# Side-chain changes in a minibinder against a Gp45 domain protein

The starting design is a 63-residue minibinder whose two helices lie against strands and loops of its target, a bacteriophage Mu Gp45 N-terminal domain-containing protein from Methylovulum psychrotolerans.

Target sequence: MQLIFATGNITLITGRKAQATVLDEEVLDNVKLVTPFGFSHAPKKGSQAYILFPSGDRTFGVAIVVGDNSYAMELAEGEVALNDDKGNFVQIKADGSVVLKSSVSVTIDAPSLAVNGNITATGTITGG

Starting design: SMSRAEQQALFERVAREDEEAILAFLDGLLRLKGLSPEGRANAEQLKRNAIEFYDELIAMVRQ

In silico complex, binder last:
């Protein structure tokens, strides 16, 4: 029987490659991490991954990483979010508001910023 | 141990769930009233990219 699929956990990430542990204490090296075009992430060590072996070649695995439910946000029906493991997120709430949260800072790096609405701040706003 | 058919079904389910999460976020962006025409086009393109990506992954499992 040729095994075409495995589940495992990421133990090391080097660029777009990973090492993972799977059942029976097997360690897979050189696993290629893939995402849809336009999306990038560096998964956290310990993340669950689903690994394919094209043509059954176990020395060449291709994986998607499905994350770690311990960091999943609790969302109301219809809400969506992108979040990391440190409490940062972009959330679209059920009432239609959008929240961008960082515990450190947010940088917008662009030639210009257009705002169709009001800006309020609890601190100072300064320009160059 | 899982049969080949069971492995295929599990992977397809996981892949479709992963796809659904990405599409749900992009659909959330597309509901925003202030989204520019360029932002809308970019989000729609990202949806197409995601759909194609997961269709290709699932096709690999079905071989």
């Amino acid at each position: 029987m040729q095994l075409i699929f495995a589940t495992g956990n990421i133990t090391l990430i080097t660029g777009r490659k990973a090492q993972a542990t799977v059942l029976d204490e097997e360690v897979l090296d050189n696993v290629k991490l893939v995402t849809p075009f336009g999306f990038s992430h560096a998964p956290k060590k310990g993340s669950q991954a689903y690994i394919l072996f094209p043509s059954g070649d176990r020395t060449f695995g291709v994986a998607i990483v499905v994350g770690d439910n311990s960091y999943a946000m609790e969302l109301a029906e219809g809400e969506v979010a992108l979040n990391d493991d440190k409490g940062n997120f972009v959330q679209i709430k059920a009432d239609g508001s959008v929240v961008l949260k960082s515990s450190v800072s947010v940088t917008i790096d662009a030639p210009s910023l257009a705002v169709n609405g009001n800006i309020t701040a609890t601190g100072t706003i300064t320009g160059g | 141990s899982m049969s080949r058919a069971e492995q295929q079904a599990l992977f397809e389910r996981v892949a479709r769930e992963d796809e659904e999460a990405i599409l749900a976020f992009l659909d959330g962006l597309l509901r925003l009233k202030g989204l520019s025409p360029e932002g809308r086009a970019n989000a729609e393109q990202l949806k197409r990219n995601a759909i194609e990506f997961y269709d290709e992954l699932i096709a690999m499992v079905r071989q």

The interface is mostly hydrophobic. On the binder's first helix, Phe11 sits among target Phe5, Tyr50, Leu52 and Ile64, while binder Phe25 covers target Val80, Ala81, Leu82 and Val90. The second helix lays Leu46, Asn49, Phe53 and Tyr54 along the target loop from Val34 to Phe39.

All structures and effects on binding here are a computational model's judgments, not measurements. Each variant is compared with the parent, the best design up to that point.

## L46Q

What happens when Leu46, on the binder's second helix, becomes glutamine?

Prediction: The change is predicted to weaken binding and is dropped. Leucine rests against target Gly38 and Phe39, whereas the variant has no reliable placement. A polar amide probably suits this nonpolar stretch of loop less well.

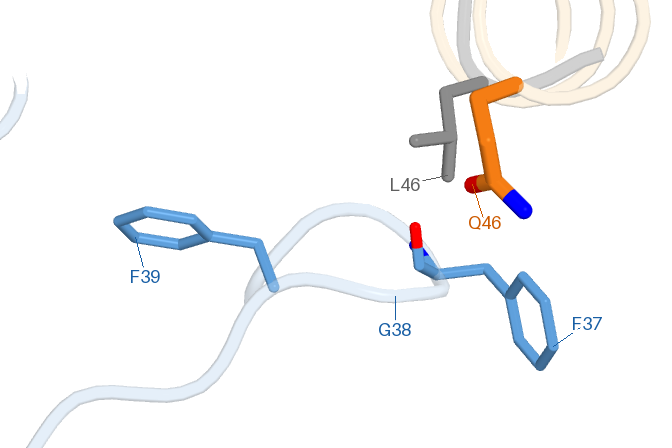
L46Q beside target Phe37, Gly38 and Phe39, with the old side chain gray, the new one orange and target residues blue. In every panel, a dashed line is a polar contact in that particular model; a bond that most other predictions lack is treated as absent in the text.

## R4L

How does leucine compare with Arg4, early in the binder's first helix?

Prediction: Binding is expected to stay about the same, so arginine remains. Leucine keeps the contact with target Ile4 and adds Met1, while binder Gln7 reaches target Leu3 and hydrogen-bonds to the Ile4 backbone. However, binder Phe11 loses target Tyr50 and Ile64, so gains and losses may cancel.

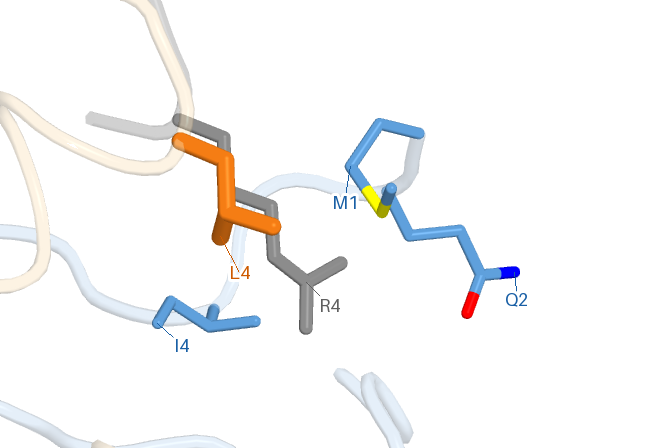
R4L near target Met1, Gln2 and Ile4.

## L57N

What does asparagine do in place of Leu57 on the binder's second helix?

Prediction: Weaker binding is predicted, and the parent stays. Leucine only grazes target Leu52 and Ile64, yet without it the binder's position becomes uncertain. Asparagine is polar and a poor helix former, and either property could be responsible.

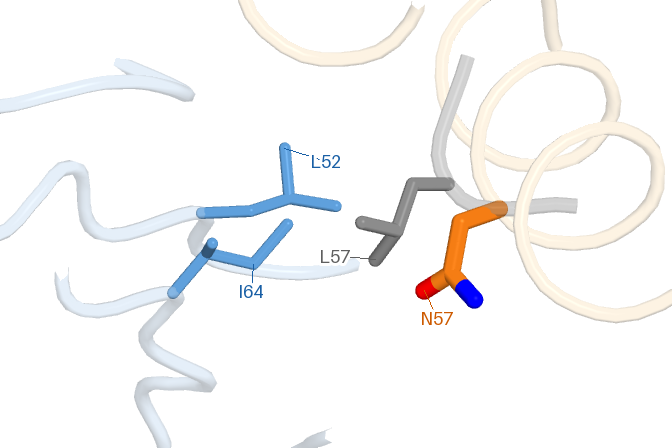
L57N with target Leu52 and Ile64.

## M2G and F25L

What if binder Met2 becomes glycine and Phe25 becomes leucine?

Prediction: Together they are predicted to weaken binding, and neither is kept. Met2, in a binder loop, has no lasting target contact, while Phe25 covers the patch around target Leu82. The variant does not dock convincingly. Leucine may fill that patch less fully, but the two changes cannot be separated.

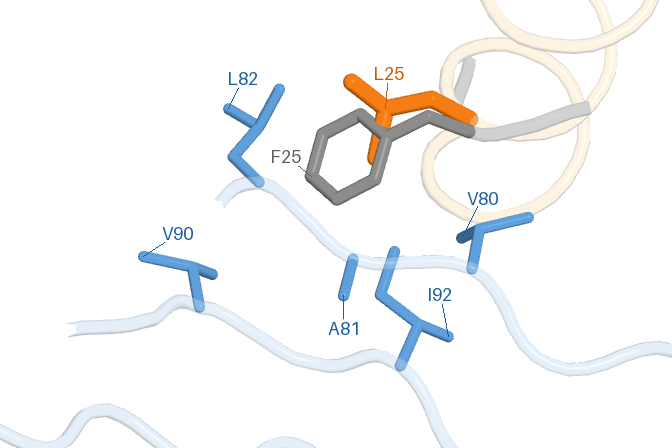
F25L against target Val80, Ala81, Leu82, Val90 and Ile92.

## A50M

How does the design respond to methionine at Ala50 of the binder's second helix?

Prediction: This is predicted to weaken binding, so alanine stays. Alanine lightly touches target Pro36, and the methionine variant finds no dependable fit. There may be too little room between helix and loop for a long side chain.

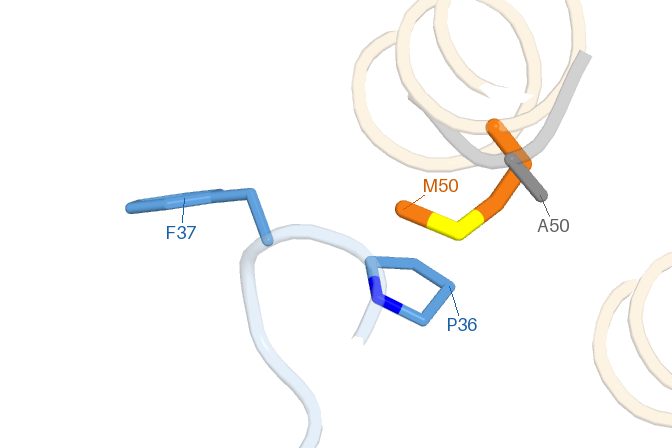
A50M near target Pro36 and Phe37.

## F11L and L46Q

What comes of pairing leucine at binder position 11 with glutamine at 46?

Prediction: The pair is predicted to weaken binding and is set aside. In the parent, Phe11 bridges target Phe5, Tyr50, Leu52 and Ile64, and binder Leu46 meets the target loop. The variant's placement is unresolved. Losing the ring may matter, but L46Q is already unfavorable alone.

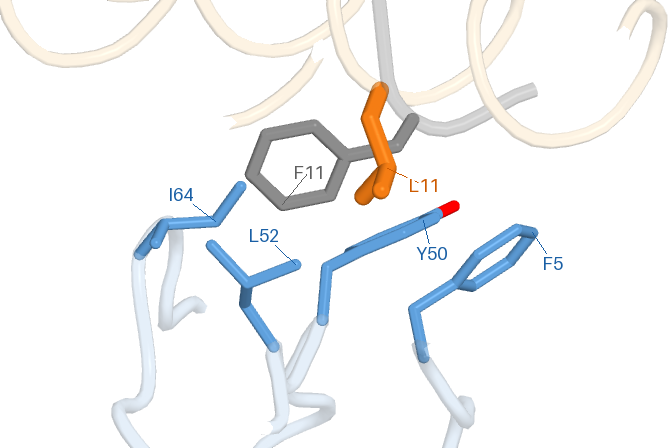
F11L among target Phe5, Tyr50, Leu52 and Ile64.

## Q7W and A15L

What happens when the binder's first helix takes tryptophan at Gln7 and leucine at Ala15?

Prediction: These changes are predicted to strengthen binding greatly, and both enter the parent. Where glutamine meets only target Phe5, tryptophan spreads along Phe5, Ala6 and Thr7. Leucine reaches target Ile64 from a position that had no consistent contact.

The neighbors adjust too. Binder Phe11 gains target Thr7 and Ile51, and binder Asp18 gains target Val65. Binder Arg4, Leu10 and Phe53 lose target Ile4, Phe5 and Ile64, respectively. The larger side chains plausibly bury more of the target's strands, though neither can be credited alone.

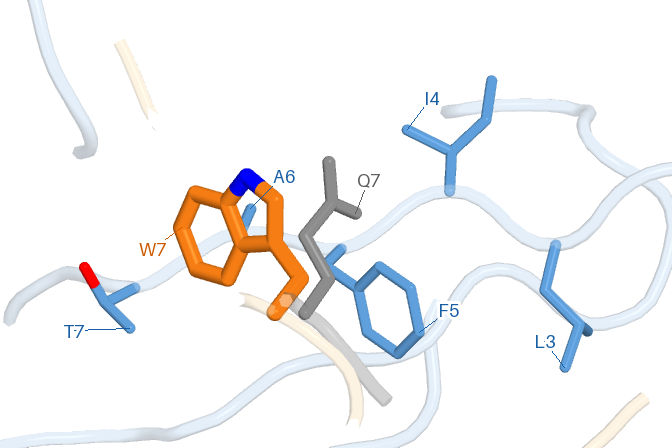
Q7W along target Leu3, Ile4, Phe5, Ala6 and Thr7.

## L15M

How does methionine compare with the binder's new Leu15?

Prediction: Binding is predicted to weaken sharply, so leucine is retained. Leucine leans on target Ile64, while the methionine variant cannot be placed with confidence. Both are hydrophobic, which suggests that leucine's branched, less flexible shape matters here.

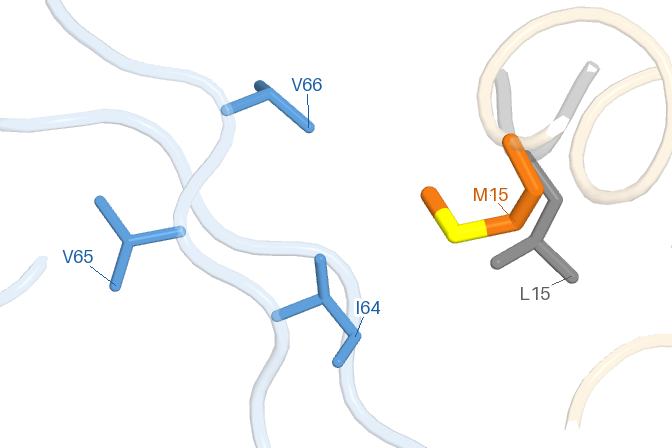
L15M beside target Ile64, Val65 and Val66.

## F53H

What follows when histidine replaces Phe53 on the binder's second helix?

Prediction: The change is predicted to strengthen binding and is carried forward. Histidine keeps phenylalanine's contacts with target Val34, Thr35 and Pro36 and adds a hydrogen bond to the Thr35 backbone, although binder Leu46 loses target Phe37. A ring with polar nitrogens may suit a loop that offers both nonpolar surface and exposed backbone.

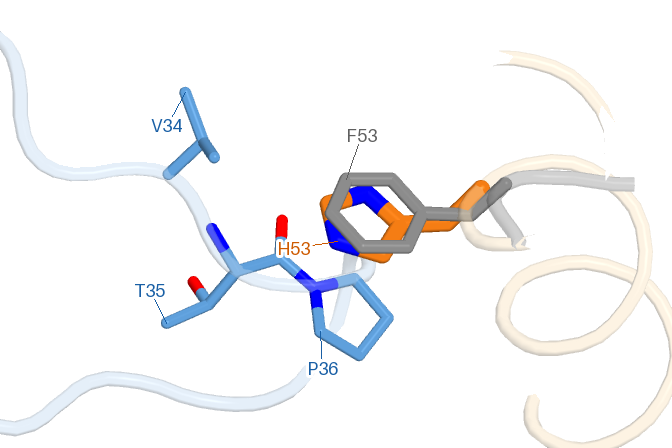
F53H against target Val34, Thr35 and Pro36.

## F25N

What is the effect of asparagine at Phe25 in the binder's first helix?

Prediction: Much weaker binding is predicted, and phenylalanine stays. Its ring lies across target Val80, Ala81, Leu82 and Val90, whereas the variant has no well-defined position. A short, polar side chain is probably a poor cover for this hydrocarbon surface.

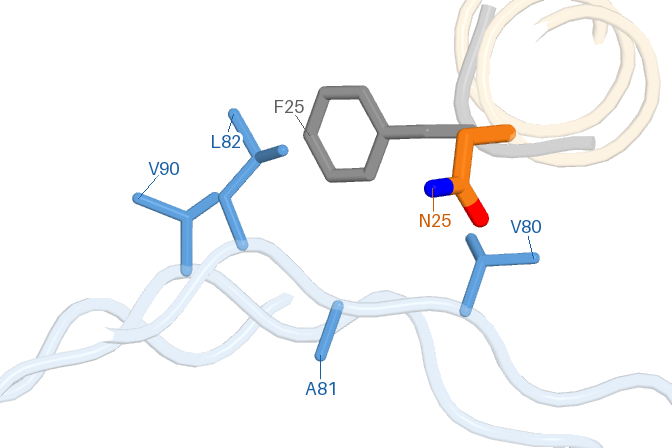
F25N laid onto the parent's pose, with target Val80, Ala81, Leu82 and Val90.

## D18F

What if Asp18, on the binder's first helix, becomes phenylalanine?

Prediction: This is predicted to weaken binding severely and is not adopted. Aspartate contacts target Val65, and no trustworthy arrangement emerges with phenylalanine. A hydrophobic neighbor does not guarantee room for a ring, so crowding is possible, but the contacts do not settle the cause.

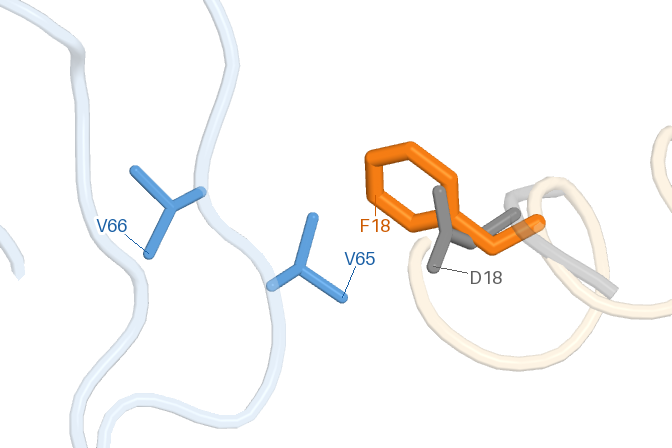
D18F overlaid on the parent's pose, near target Val65 and Val66.

## I22K

How does lysine fare in place of Ile22 on the binder's first helix?

Prediction: Lysine is predicted to strengthen binding and joins the parent. Isoleucine touches target Pro36 and Phe39, while lysine keeps only Phe39. Binder Leu46 regains target Phe37, but binder Leu15 loses target Val65, and binder His53 loses its hydrogen bond to target Thr35.

These contacts do not readily explain the gain. Lysine can lay its carbon chain or positive charge against an aromatic ring, which is one possible reason.

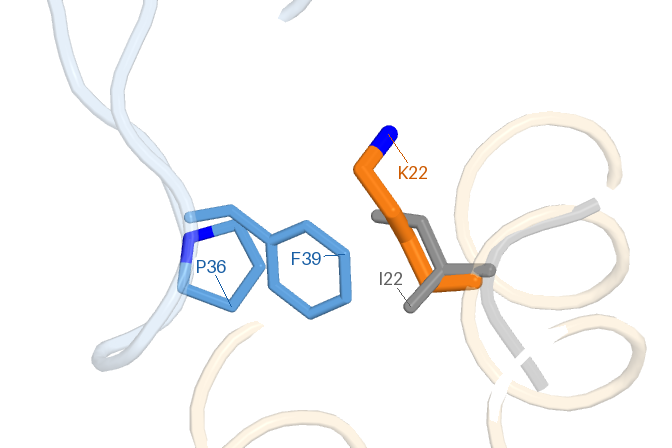
I22K with target Pro36 and Phe39.

## K22Q

And what does glutamine do at that same binder position?

Prediction: It is predicted to weaken binding, so lysine remains. Glutamine merely brushes target Pro36 and Phe39. Binder Phe25 also loses target Val90, and binder Leu46 loses target Phe37. The shorter, neutral side chain seems less able than lysine to engage target Phe39.

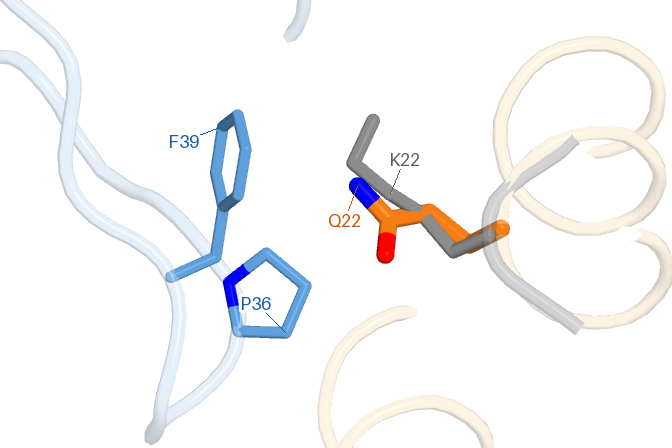
K22Q with target Pro36 and Phe39.

## V14W

What happens with tryptophan at Val14 of the binder's first helix?

Prediction: A large weakening of binding is predicted, and valine is kept. Valine nestles against target Tyr50 and Val65, while the variant lacks a credible docking position. Tryptophan is probably too bulky for that space.

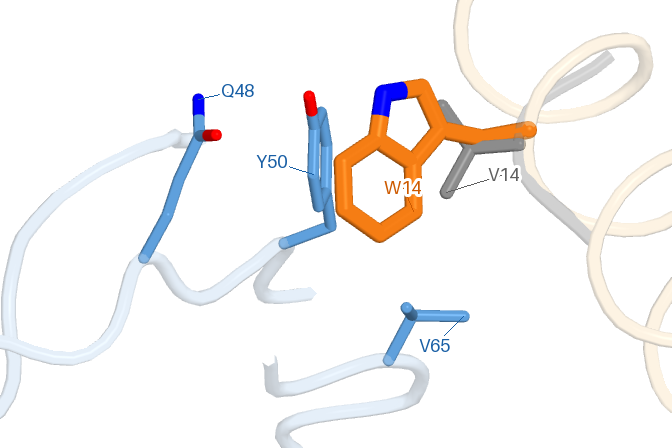
V14W laid onto the parent's pose, with target Gln48, Tyr50 and Val65.

## Y54F

How does phenylalanine compare with Tyr54 on the binder's second helix?

Prediction: Computed binding is essentially unchanged, and the parent keeps tyrosine. Either ring rests on target Pro36, and in the variant binder Phe11 also meets target Leu52. The tyrosine hydroxyl appears to contribute little.

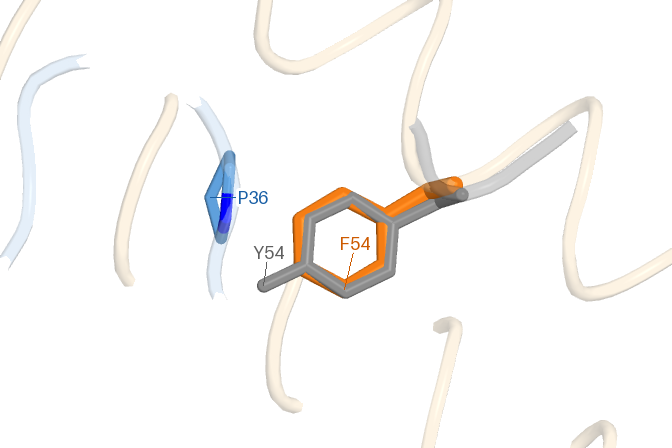
Y54F beside target Pro36.

## L32S

What does serine do at Leu32, in the loop between the binder's helices?

Prediction: Serine is predicted to weaken binding greatly and is discarded. Leucine only skims target Val98 in the parent, yet the variant's placement is uncertain. So light a contact hardly explains the result; leucine may also support the binder's own fold.

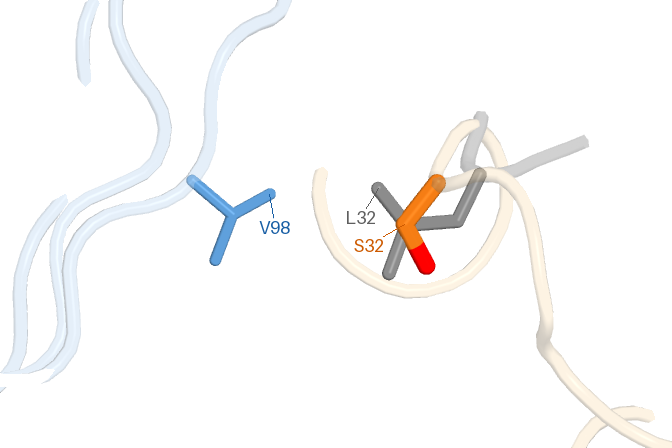
L32S overlaid on the parent's pose, near target Val98.

## A50N

What if binder Ala50 becomes asparagine?

Prediction: Binding is predicted to weaken steeply, so alanine stays. Alanine just reaches target Pro36, and the variant yields no clear bound arrangement. With both methionine and asparagine disfavored, this position probably needs a small side chain.

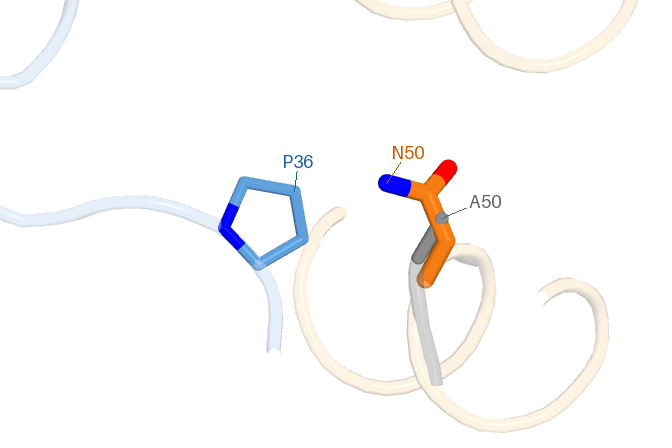
A50N laid onto the parent's pose, beside target Pro36.

## V61W

How does tryptophan fare at Val61, near the end of the binder's second helix?

Prediction: The change is predicted to weaken binding and is left out. Valine contacts target Phe5, and tryptophan keeps that contact while adding target Leu52. The contacts leave the decline unexplained: touching more of the target need not make a better design.

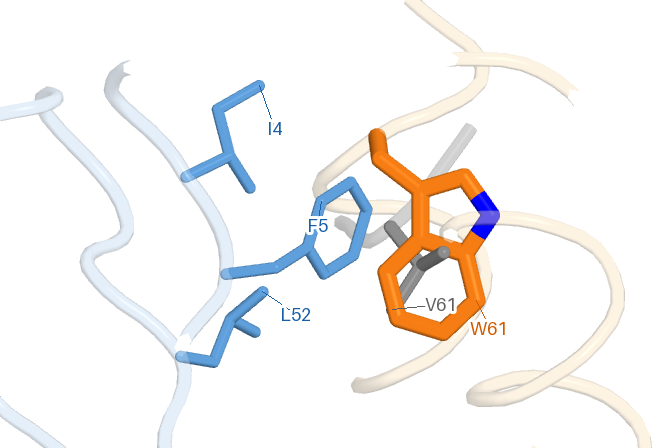
V61W near target Ile4, Phe5 and Leu52.

## The final design

The best design carries Q7W, A15L, I22K and F53H. It is predicted to bind far more strongly than the starting design, with a confidently modelled interface.

Final sequence: SMSRAEWQALFERVLREDEEAKLAFLDGLLRLKGLSPEGRANAEQLKRNAIEHYDELIAMVRQ

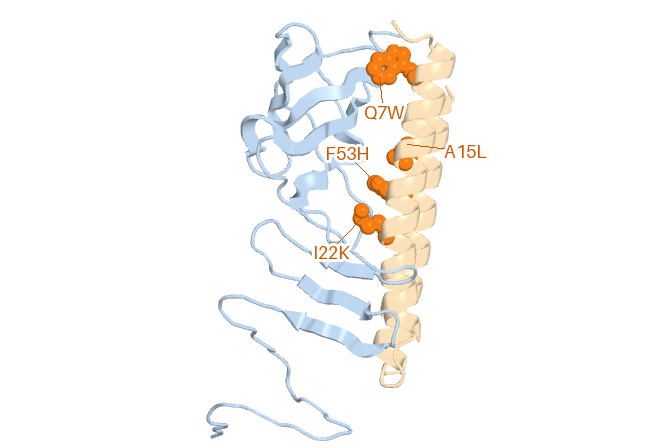
The final complex, with the target pale blue, the binder pale orange and side chains that differ from the start as orange spheres.

## What does this target want from a binder?

On the target strands bearing Phe5, Tyr50 and Ile64, the predictions favor closely fitted hydrophobic side chains: binder Trp7 and Leu15 as a pair, around aromatic Phe11 and compact Val14. The patch around target Leu82 appears to prefer a large nonpolar ring, supplied by binder Phe25.

Along the target loop from Val34 to Phe39, the predictions favor mixed chemistry. The binder does best with lysine at 22, leucine at 46, a small alanine at 50, histidine at 53 and either tyrosine or phenylalanine at 54.

The predictions argue against added bulk at binder positions 14, 18, 50 and 61, methionine at 15 and glutamine at 22. They also disfavor the polar replacements tried at binder Phe25, Leu32, Leu46 and Leu57, even where the original side chain makes little contact with the target.